# Side-chain replacements in a nanobody against a DUF4913 protein

The target is a DUF4913 domain-containing protein from Streptomycetaceae, possibly a single domain of it.

Target sequence: MSPPERRARLRELRTWVEWLRHTAELHNEIPPCWYRHRWVREMLTALYLGWLRTYEGEKTPGRELAEAEWINTVHAFKPHMKLPACVSSHQEPPLPPPSNPAADEEWELYLATSADTTEAAKHPAEAEVRRMAAELDPPL

Starting nanobody, numbered sequentially along the chain: EVQLVESGGGLVQPGRSLTLSCAASGFTITDYRMGWYRQAPGKQRELVAAIGDWVIWYADSVKGRFTISRDNAKNSIYLQMNSLRPEDTALYYCAALGFFGTKAYWGQGTQVTVSS

Co-folded model of the target and the binder:
Amino acid sequence: MSPPERRARLRELRTWVEWLRHTAELHNEIPPCWYRHRWVREMLTALYLGWLRTYEGEKTPGRELAEAEWINTVHAFKPHMKLPACVSSHQEPPLPPPSNPAADEEWELYLATSADTTEAAKHPAEAEVRRMAAELDPPL
Amino acid sequence: EVQLVESGGGLVQPGRSLTLSCAASGFTITDYRMGWYRQAPGKQRELVAAIGDWVIWYADSVKGRFTISRDNAKNSIYLQMNSLRPEDTALYYCAALGFFGTKAYWGQGTQVTVSS
């Protein structure tokens, strides 16, 4: 997707989101800076496409269930779109730490012991020594 | 200052084709979902086709026969109507689509009459 196409999509989405924030009284659930938050933007995109599918065009039999389903999805998404840090102005979320060597070691140990779990999983310190030996003789 | 001007309507025989055009001024069509509505005498106005940057929508009564398109450089939308039927007879309106309770922009319409 080209940059002009992406900007055009975002502009259309923003027009709808501003209408939604006002009409459904979602000012406190959807921050004004929503578009800077990738996950919130993805959830609002899903709501918009669902809204178009549900409400555009004439009412057909069964639309009432789709309307209820869409409304339920809005309620399910609301707590995940709320950004308390962004009430007065946009606050960039903190970056995760650049690395966590202990967590990486725990992950590698899990992988090594999951392939052959009989002895290594019972004794973590010995499992670490066994992990280093297994790296010299790779598992399948 | 905002205008939507439809053209291309007329009298045609069943099975023939027409292309409707709509030129917009005073706003940029990519700011809105754009659409074609039609209204037959004594009936409610109905959405026939809509186009935006995400999806294109068609009413079931026109799927496979009508094609909506747009030219952003000309700030215009089009409706290619093929295999026309007498029930397609209506006043066709170009519109910038609103949401519930919001203002939308409408053209004055162009008449399409399908009759033998």

All structures and outcomes here come from computational prediction rather than measurement.

## Round 1: Phe99 to Tyr, Phe100 to Leu

Problem: In the binder's CDR3 loop, Phe99 lies against target Thr15, Trp16, Trp19 and Trp51, and Phe100 against target Trp19, Trp51 and Tyr55. Is a variant with Tyr99 and Leu100 likely to gain or lose affinity?

Solution: It is predicted to lose heavily, and no reliable binding pose emerges. An added hydroxyl and a lost ring may suit this aromatic patch poorly. The starting design remains the template, the best design so far.

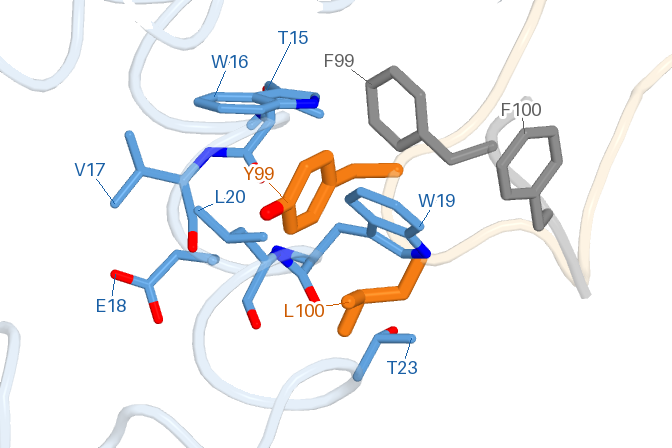
Phe99 to Tyr and Phe100 to Leu (old gray, new orange) are overlaid on the template pose near target Trp16 and Trp19 (blue). Dashes in these pictures mark polar contacts in a single prediction; only those that persist from model to model count as bonds in the text.

## Round 2: Trp54 to Val, Phe99 to Asn

Problem: Trp54 in CDR2 nestles among target Arg9, Glu12, Leu13, Thr45, Tyr48 and Leu49. What does Trp54 to Val, with Phe99 to Asn at the aromatic patch, do to the interaction?

Solution: The modelled interaction loosens greatly, leaving the binder's placement uncertain. Both replacements remove large rings, probably uncovering hydrophobic surface on the target's helices.

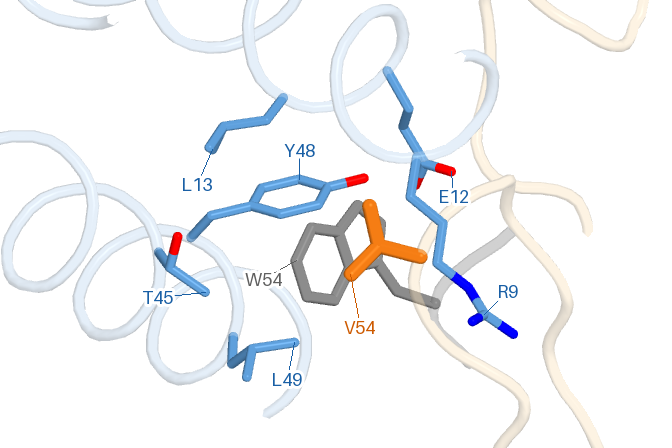
Trp54 to Val is shown among target Arg9, Leu13, Tyr48 and Leu49.

## Round 3: Asp31 to Trp, Val55 to Tyr

Problem: Asp31 in CDR1 forms a salt bridge with target Arg11, while Val55 in CDR2 grazes target Leu49 and Leu52. Which way do Trp31 and Tyr55 shift affinity?

Solution: Predicted affinity drops steeply, with no dependable pose. The lost charge pair or the added bulk could be responsible.

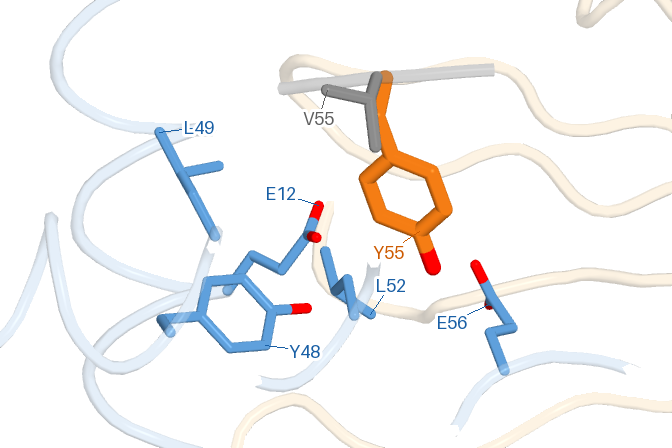
Val55 to Tyr is overlaid near target Leu49 and Leu52.

## Round 4: Arg33 to Thr, Trp54 to Val

Problem: Arg33 in CDR1 pairs with target Glu12 and Glu56 and touches target Leu52. Does Arg33 to Thr, with Trp54 to Val against the helices, affect binding?

Solution: It seems to: computed binding is far weaker, and the complex is poorly defined. Threonine cannot form salt bridges, and valine probably covers too little surface.

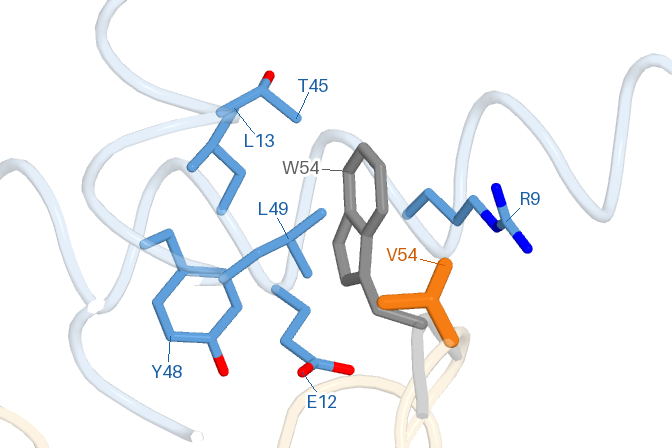
Trp54 to Val is overlaid near target Glu12, Leu13 and Tyr48.

## Round 5: Arg33 to Tyr, Phe99 to Ile

Problem: Binder Arg33 meets the target's glutamates, and binder Phe99 its tryptophans. In what direction, if any, would Tyr33 and Ile99 move binding?

Solution: Sharply downward in the prediction, which offers no trustworthy contacts. Tyrosine lacks the positive charge and isoleucine the flat ring, and either loss may matter.

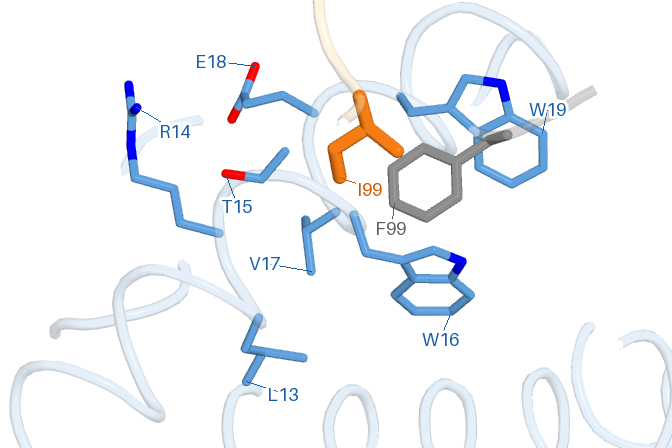
Phe99 to Ile is overlaid near target Thr15, Trp16 and Trp19.

## Round 6: Phe99 to Arg, Phe100 to Gly

Problem: Both CDR3 phenylalanines touch target Trp19 and Trp51. Is affinity likely to rise or fall with Arg99 and Gly100?

Solution: A large fall is expected, and no convincing pose appears. Arginine brings charge to a largely nonpolar surface, while glycine removes a side chain and may make the loop too flexible.

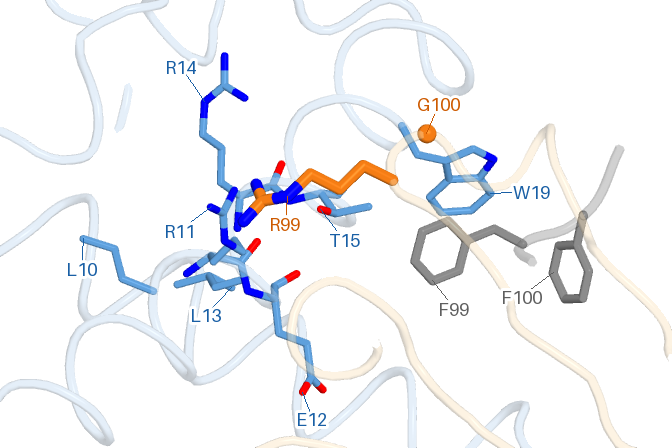
Phe99 to Arg and Phe100 to Gly are overlaid near target Thr15 and Trp19.

## Round 7: Trp54 to Val, Phe99 to Arg

Problem: Binder Trp54 covers the surface around target Leu13, and binder Phe99 that around target Trp16. What do Val54 and Arg99 do to the interaction?

Solution: They loosen the predicted interaction severely, with no clear docking position. Stripping rings from both patches plausibly leaves too little to hold the binder in place.

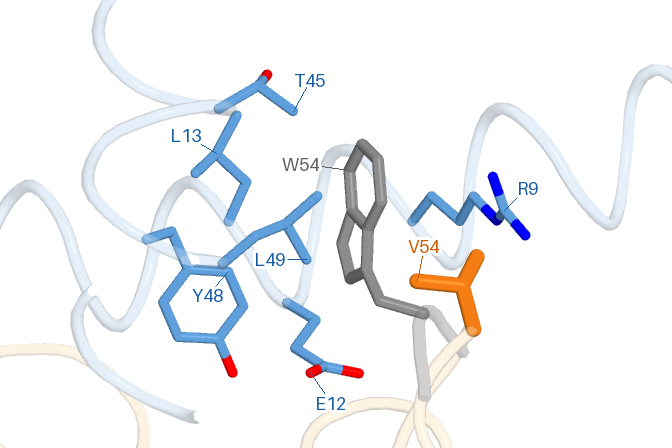
Trp54 to Val is overlaid near target Leu13, Thr45 and Leu49.

## Round 8: Trp57 to Arg, Phe99 to Val

Problem: Trp57 in CDR2 rests on a target loop at Glu56 and Gly57, and binder Phe99 on the aromatic patch. Which way do Arg57 and Val99 shift affinity?

Solution: Upward; predicted affinity rises, and this variant becomes the template. Arg57 hydrogen-bonds to the backbone of target Leu52. Val99 makes no lasting contact, and binder Phe100 leaves target Tyr55, while binder Arg33 gains contact with target Glu56. Positive charge near the acidic loop may outweigh the lost packing, though neither replacement is tested alone.

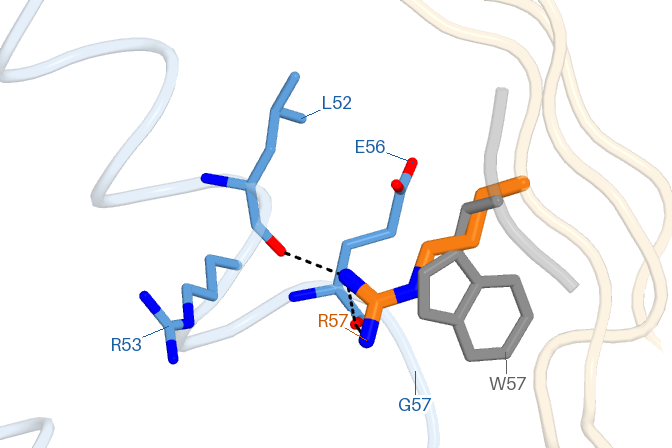
Trp57 to Arg is shown beside target Leu52, Glu56 and Gly57.

## Round 9: Asp53 to Gln, Lys103 to Leu

Problem: Asp53 in CDR2 touches target Ala8 and Arg9, close to the negative charge of target Glu12. Lys103 in CDR3 leans on target Trp19. Do Gln53 and Leu103 affect binding?

Solution: They seem to: modelled binding weakens, so the template stays. Gln53 keeps the backbone hydrogen bonds and sheds the negative charge. Leu103 loses hold of target Trp19, although binder Val99 and Phe100 gain contact there. Binder Asp31 and Tyr32 also release target Thr15, which may contribute to the decline.

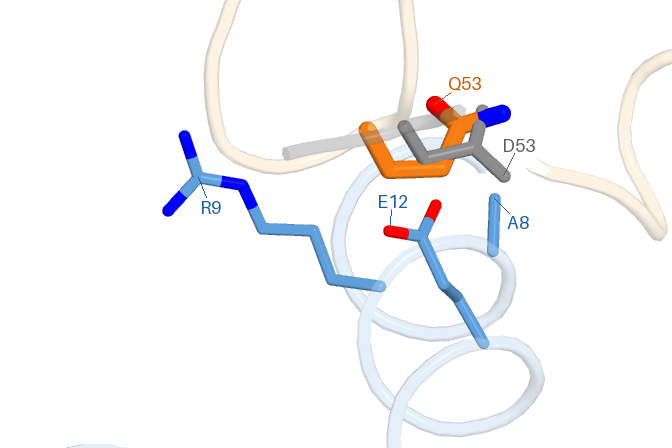
Asp53 to Gln is shown beside target Ala8, Arg9 and Glu12.

## Round 10: Tyr32 to Glu, Arg57 to Tyr

Problem: Tyr32 in CDR1 sits against target Thr15, and binder Arg57 bonds to the backbone of target Leu52. Where would Glu32 and Tyr57 move binding?

Solution: Far downward by prediction, with no credible pose. Both replacements make the binder more negative, which may be unfavorable opposite the target's glutamates.

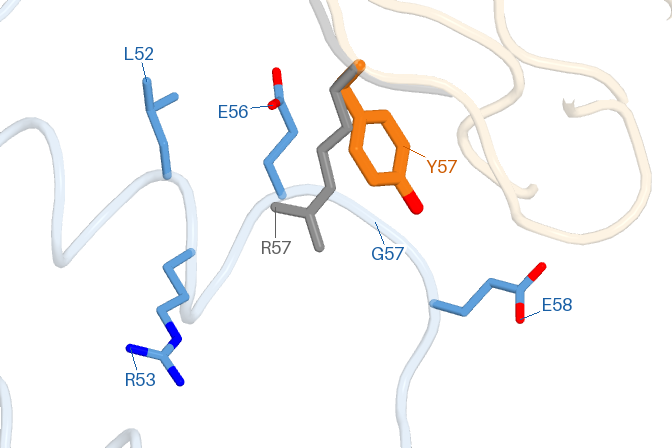
Arg57 to Tyr is overlaid near target Leu52, Glu56 and Glu58.

## Round 11: Thr102 to Phe, Lys103 to Ile

Problem: In CDR3, Thr102 brushes target Trp19 and Lys103 lies against it. Is a variant with Phe102 and Ile103 likely to gain or lose affinity?

Solution: It is predicted to lose a great deal. Hydrophobic side chains might seem suited to a tryptophan neighbor, but without a reliable pose the cause of the loss is unclear.

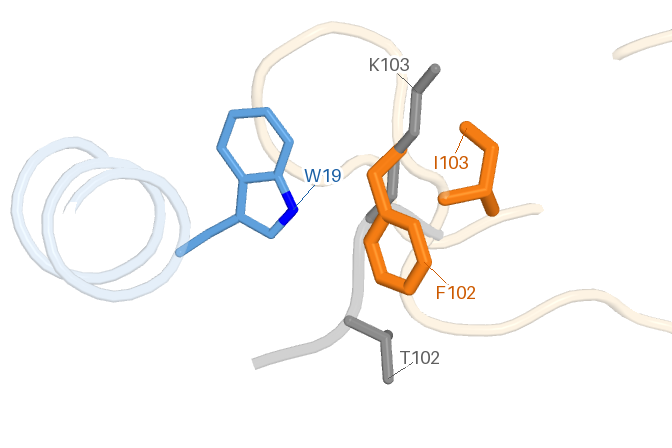
Thr102 to Phe and Lys103 to Ile are overlaid near target Trp19.

## Round 12: Ala50 to Asn, Leu97 to Asn

Problem: Ala50 in CDR2 skims target Glu56, and Leu97 in CDR3 just reaches target Thr15, Trp51 and Glu56. What does asparagine at both positions do to the interaction?

Solution: The computed interaction loosens greatly. Asn50 hydrogen-bonds to target Glu56, but Asn97 finds no stable partner and the binder shifts. CDR1 loses its contacts with target Thr15, and framework Leu47 leaves target Glu56. The rearrangement apparently costs more than the new bond returns.

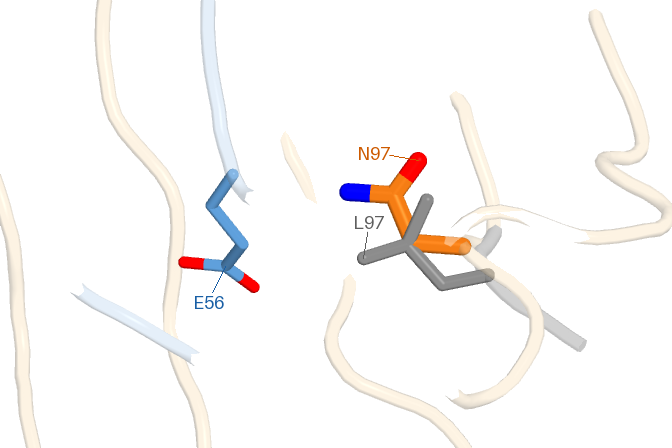
Leu97 to Asn is shown near target Glu56, with the old binder overlaid on the new pose.

## Round 13: Asp53 to Ser, Val99 to Phe

Problem: Binder Asp53 touches target Ala8 and Arg9 near the like-charged Glu12, while binder Val99 has no steady partner. Which way do Ser53 and Phe99 shift affinity?

Solution: Predicted affinity rises, and both replacements enter the template. Ser53 keeps the backbone hydrogen bonds and adds a bond to the backbone of target Ala8. Phe99 again covers target Thr15, Trp16, Trp19 and Trp51, and the backbone of binder Phe100 bonds to target Trp19. Relief of charge repulsion and restored aromatic packing may both help.

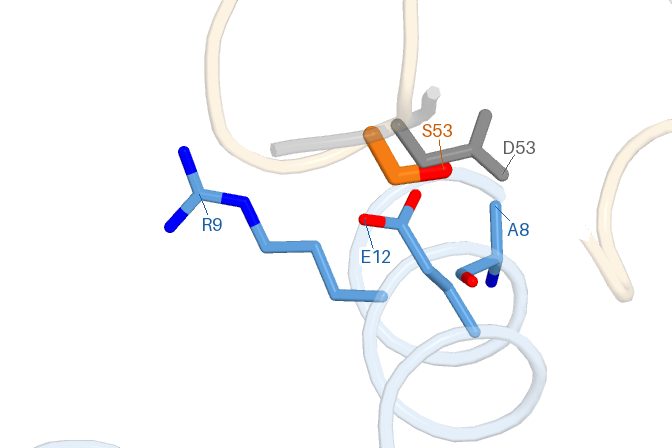
Asp53 to Ser is shown beside target Ala8, Arg9 and Glu12.

## Round 14: Ser53 to Arg, Arg57 to Tyr

Problem: Binder Ser53 fits against target Ala8 and Arg9, and binder Arg57 now also forms a salt bridge with target Glu56. Do Arg53 and Tyr57 affect binding?

Solution: They seem to: predicted binding weakens drastically, and the pose is uncertain. Arg53 would bring bulk and like charge toward target Arg9, while Tyr57 cannot keep the salt bridge.

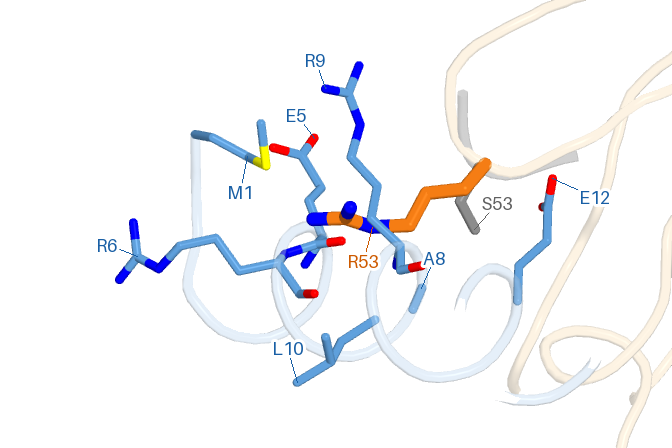
Ser53 to Arg is overlaid near target Ala8, Arg9 and Glu12.

## Round 15: Trp54 to Val, Arg57 to Trp

Problem: Binder Trp54 and Arg57 hydrogen-bond to the target backbone at Arg9 and Leu52, respectively. In what direction would Val54 and Trp57 move binding?

Solution: Steeply downward in the model, with no settled pose. The starting design docks with Trp57, so suspicion falls on Val54, although its effect is not isolated.

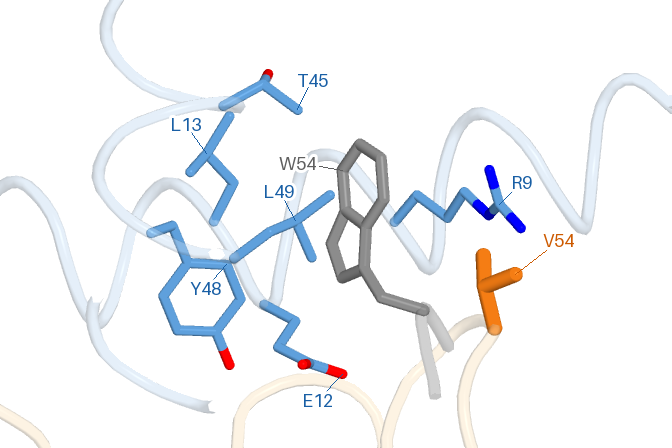
Trp54 to Val is overlaid near target Arg9, Tyr48 and Leu49.

## Round 16: Gly52 to Asn, Trp54 to Ile

Problem: In CDR2, Gly52 lightly contacts target Glu12, and Trp54 reaches from target Arg9 across to Leu49. Is affinity likely to rise or fall with Asn52 and Ile54?

Solution: It is predicted to fall far. Asn52 hydrogen-bonds to target Tyr48, but Ile54 misses target Thr45 and Leu49 and lacks tryptophan's side-chain hydrogen bond. CDR1 also loses contacts with target Ala8 and Thr15. This suggests that size matters at position 54 as well as hydrophobicity, though Asn52 may share the blame.

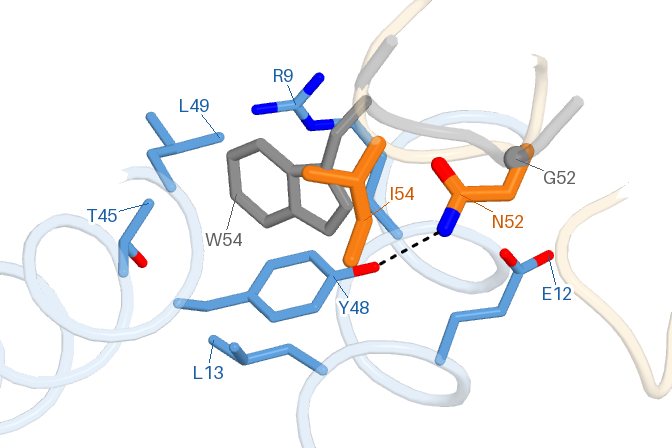
Trp54 to Ile and Gly52 to Asn are shown with target Arg9, Glu12 and Tyr48.

## Round 17: Gly52 to Lys, Phe99 to Val

Problem: Binder Gly52 sits just within reach of target Glu12, and binder Phe99 covers the aromatic patch. What do Lys52 and Val99 do to the interaction?

Solution: The modelled interaction becomes much looser, with no dependable pose. An earlier template accommodates Val99, so crowding by lysine may compound the loss of the ring.

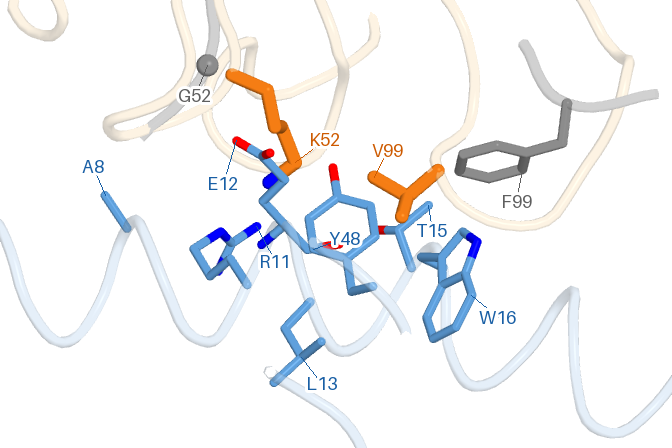
Phe99 to Val and Gly52 to Lys are overlaid near target Glu12, Trp16 and Tyr48.

## What this target wants from a binder

The best design overall is the template from round 13: EVQLVESGGGLVQPGRSLTLSCAASGFTITDYRMGWYRQAPGKQRELVAAIGSWVIRYADSVKGRFTISRDNAKNSIYLQMNSLRPEDTALYYCAALGFFGTKAYWGQGTQVTVSS

It differs from the start by Asp53 to Ser and Trp57 to Arg. Its predicted binding is far better, with moderate confidence in the modelled interface.

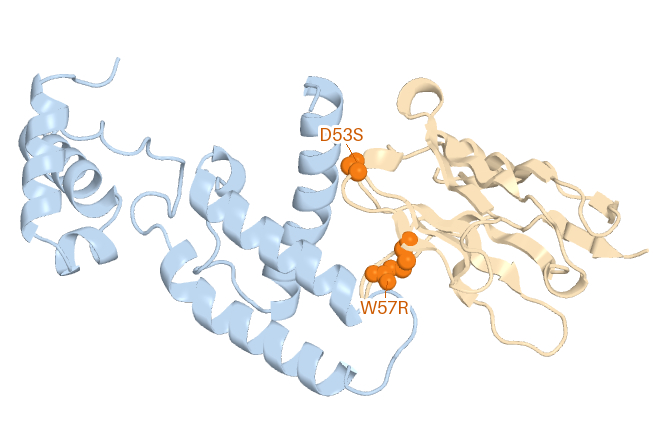
The final complex shows the target in pale blue and the binder in pale orange, with side chains that differ from the start as orange spheres.

The predictions favor large aromatic side chains against the target's helices: binder Trp54 beside target Leu13 and Tyr48, and binder Phe99 beside the target's tryptophans, supported by Phe100. Around them, they favor complementary charges, with binder Asp31 facing target Arg11 and binder Arg33 and Arg57 facing target Glu56. Small, neutral residues appear to suit binder positions 52 and 53, close to the helix carrying target Glu12.

Because every replacement comes paired, these preferences are inferences. The predictions argue against shrinking binder Trp54, enlarging Gly52, placing long side chains at position 53, breaking the salt bridges or exchanging Lys103 for a branched hydrophobic residue.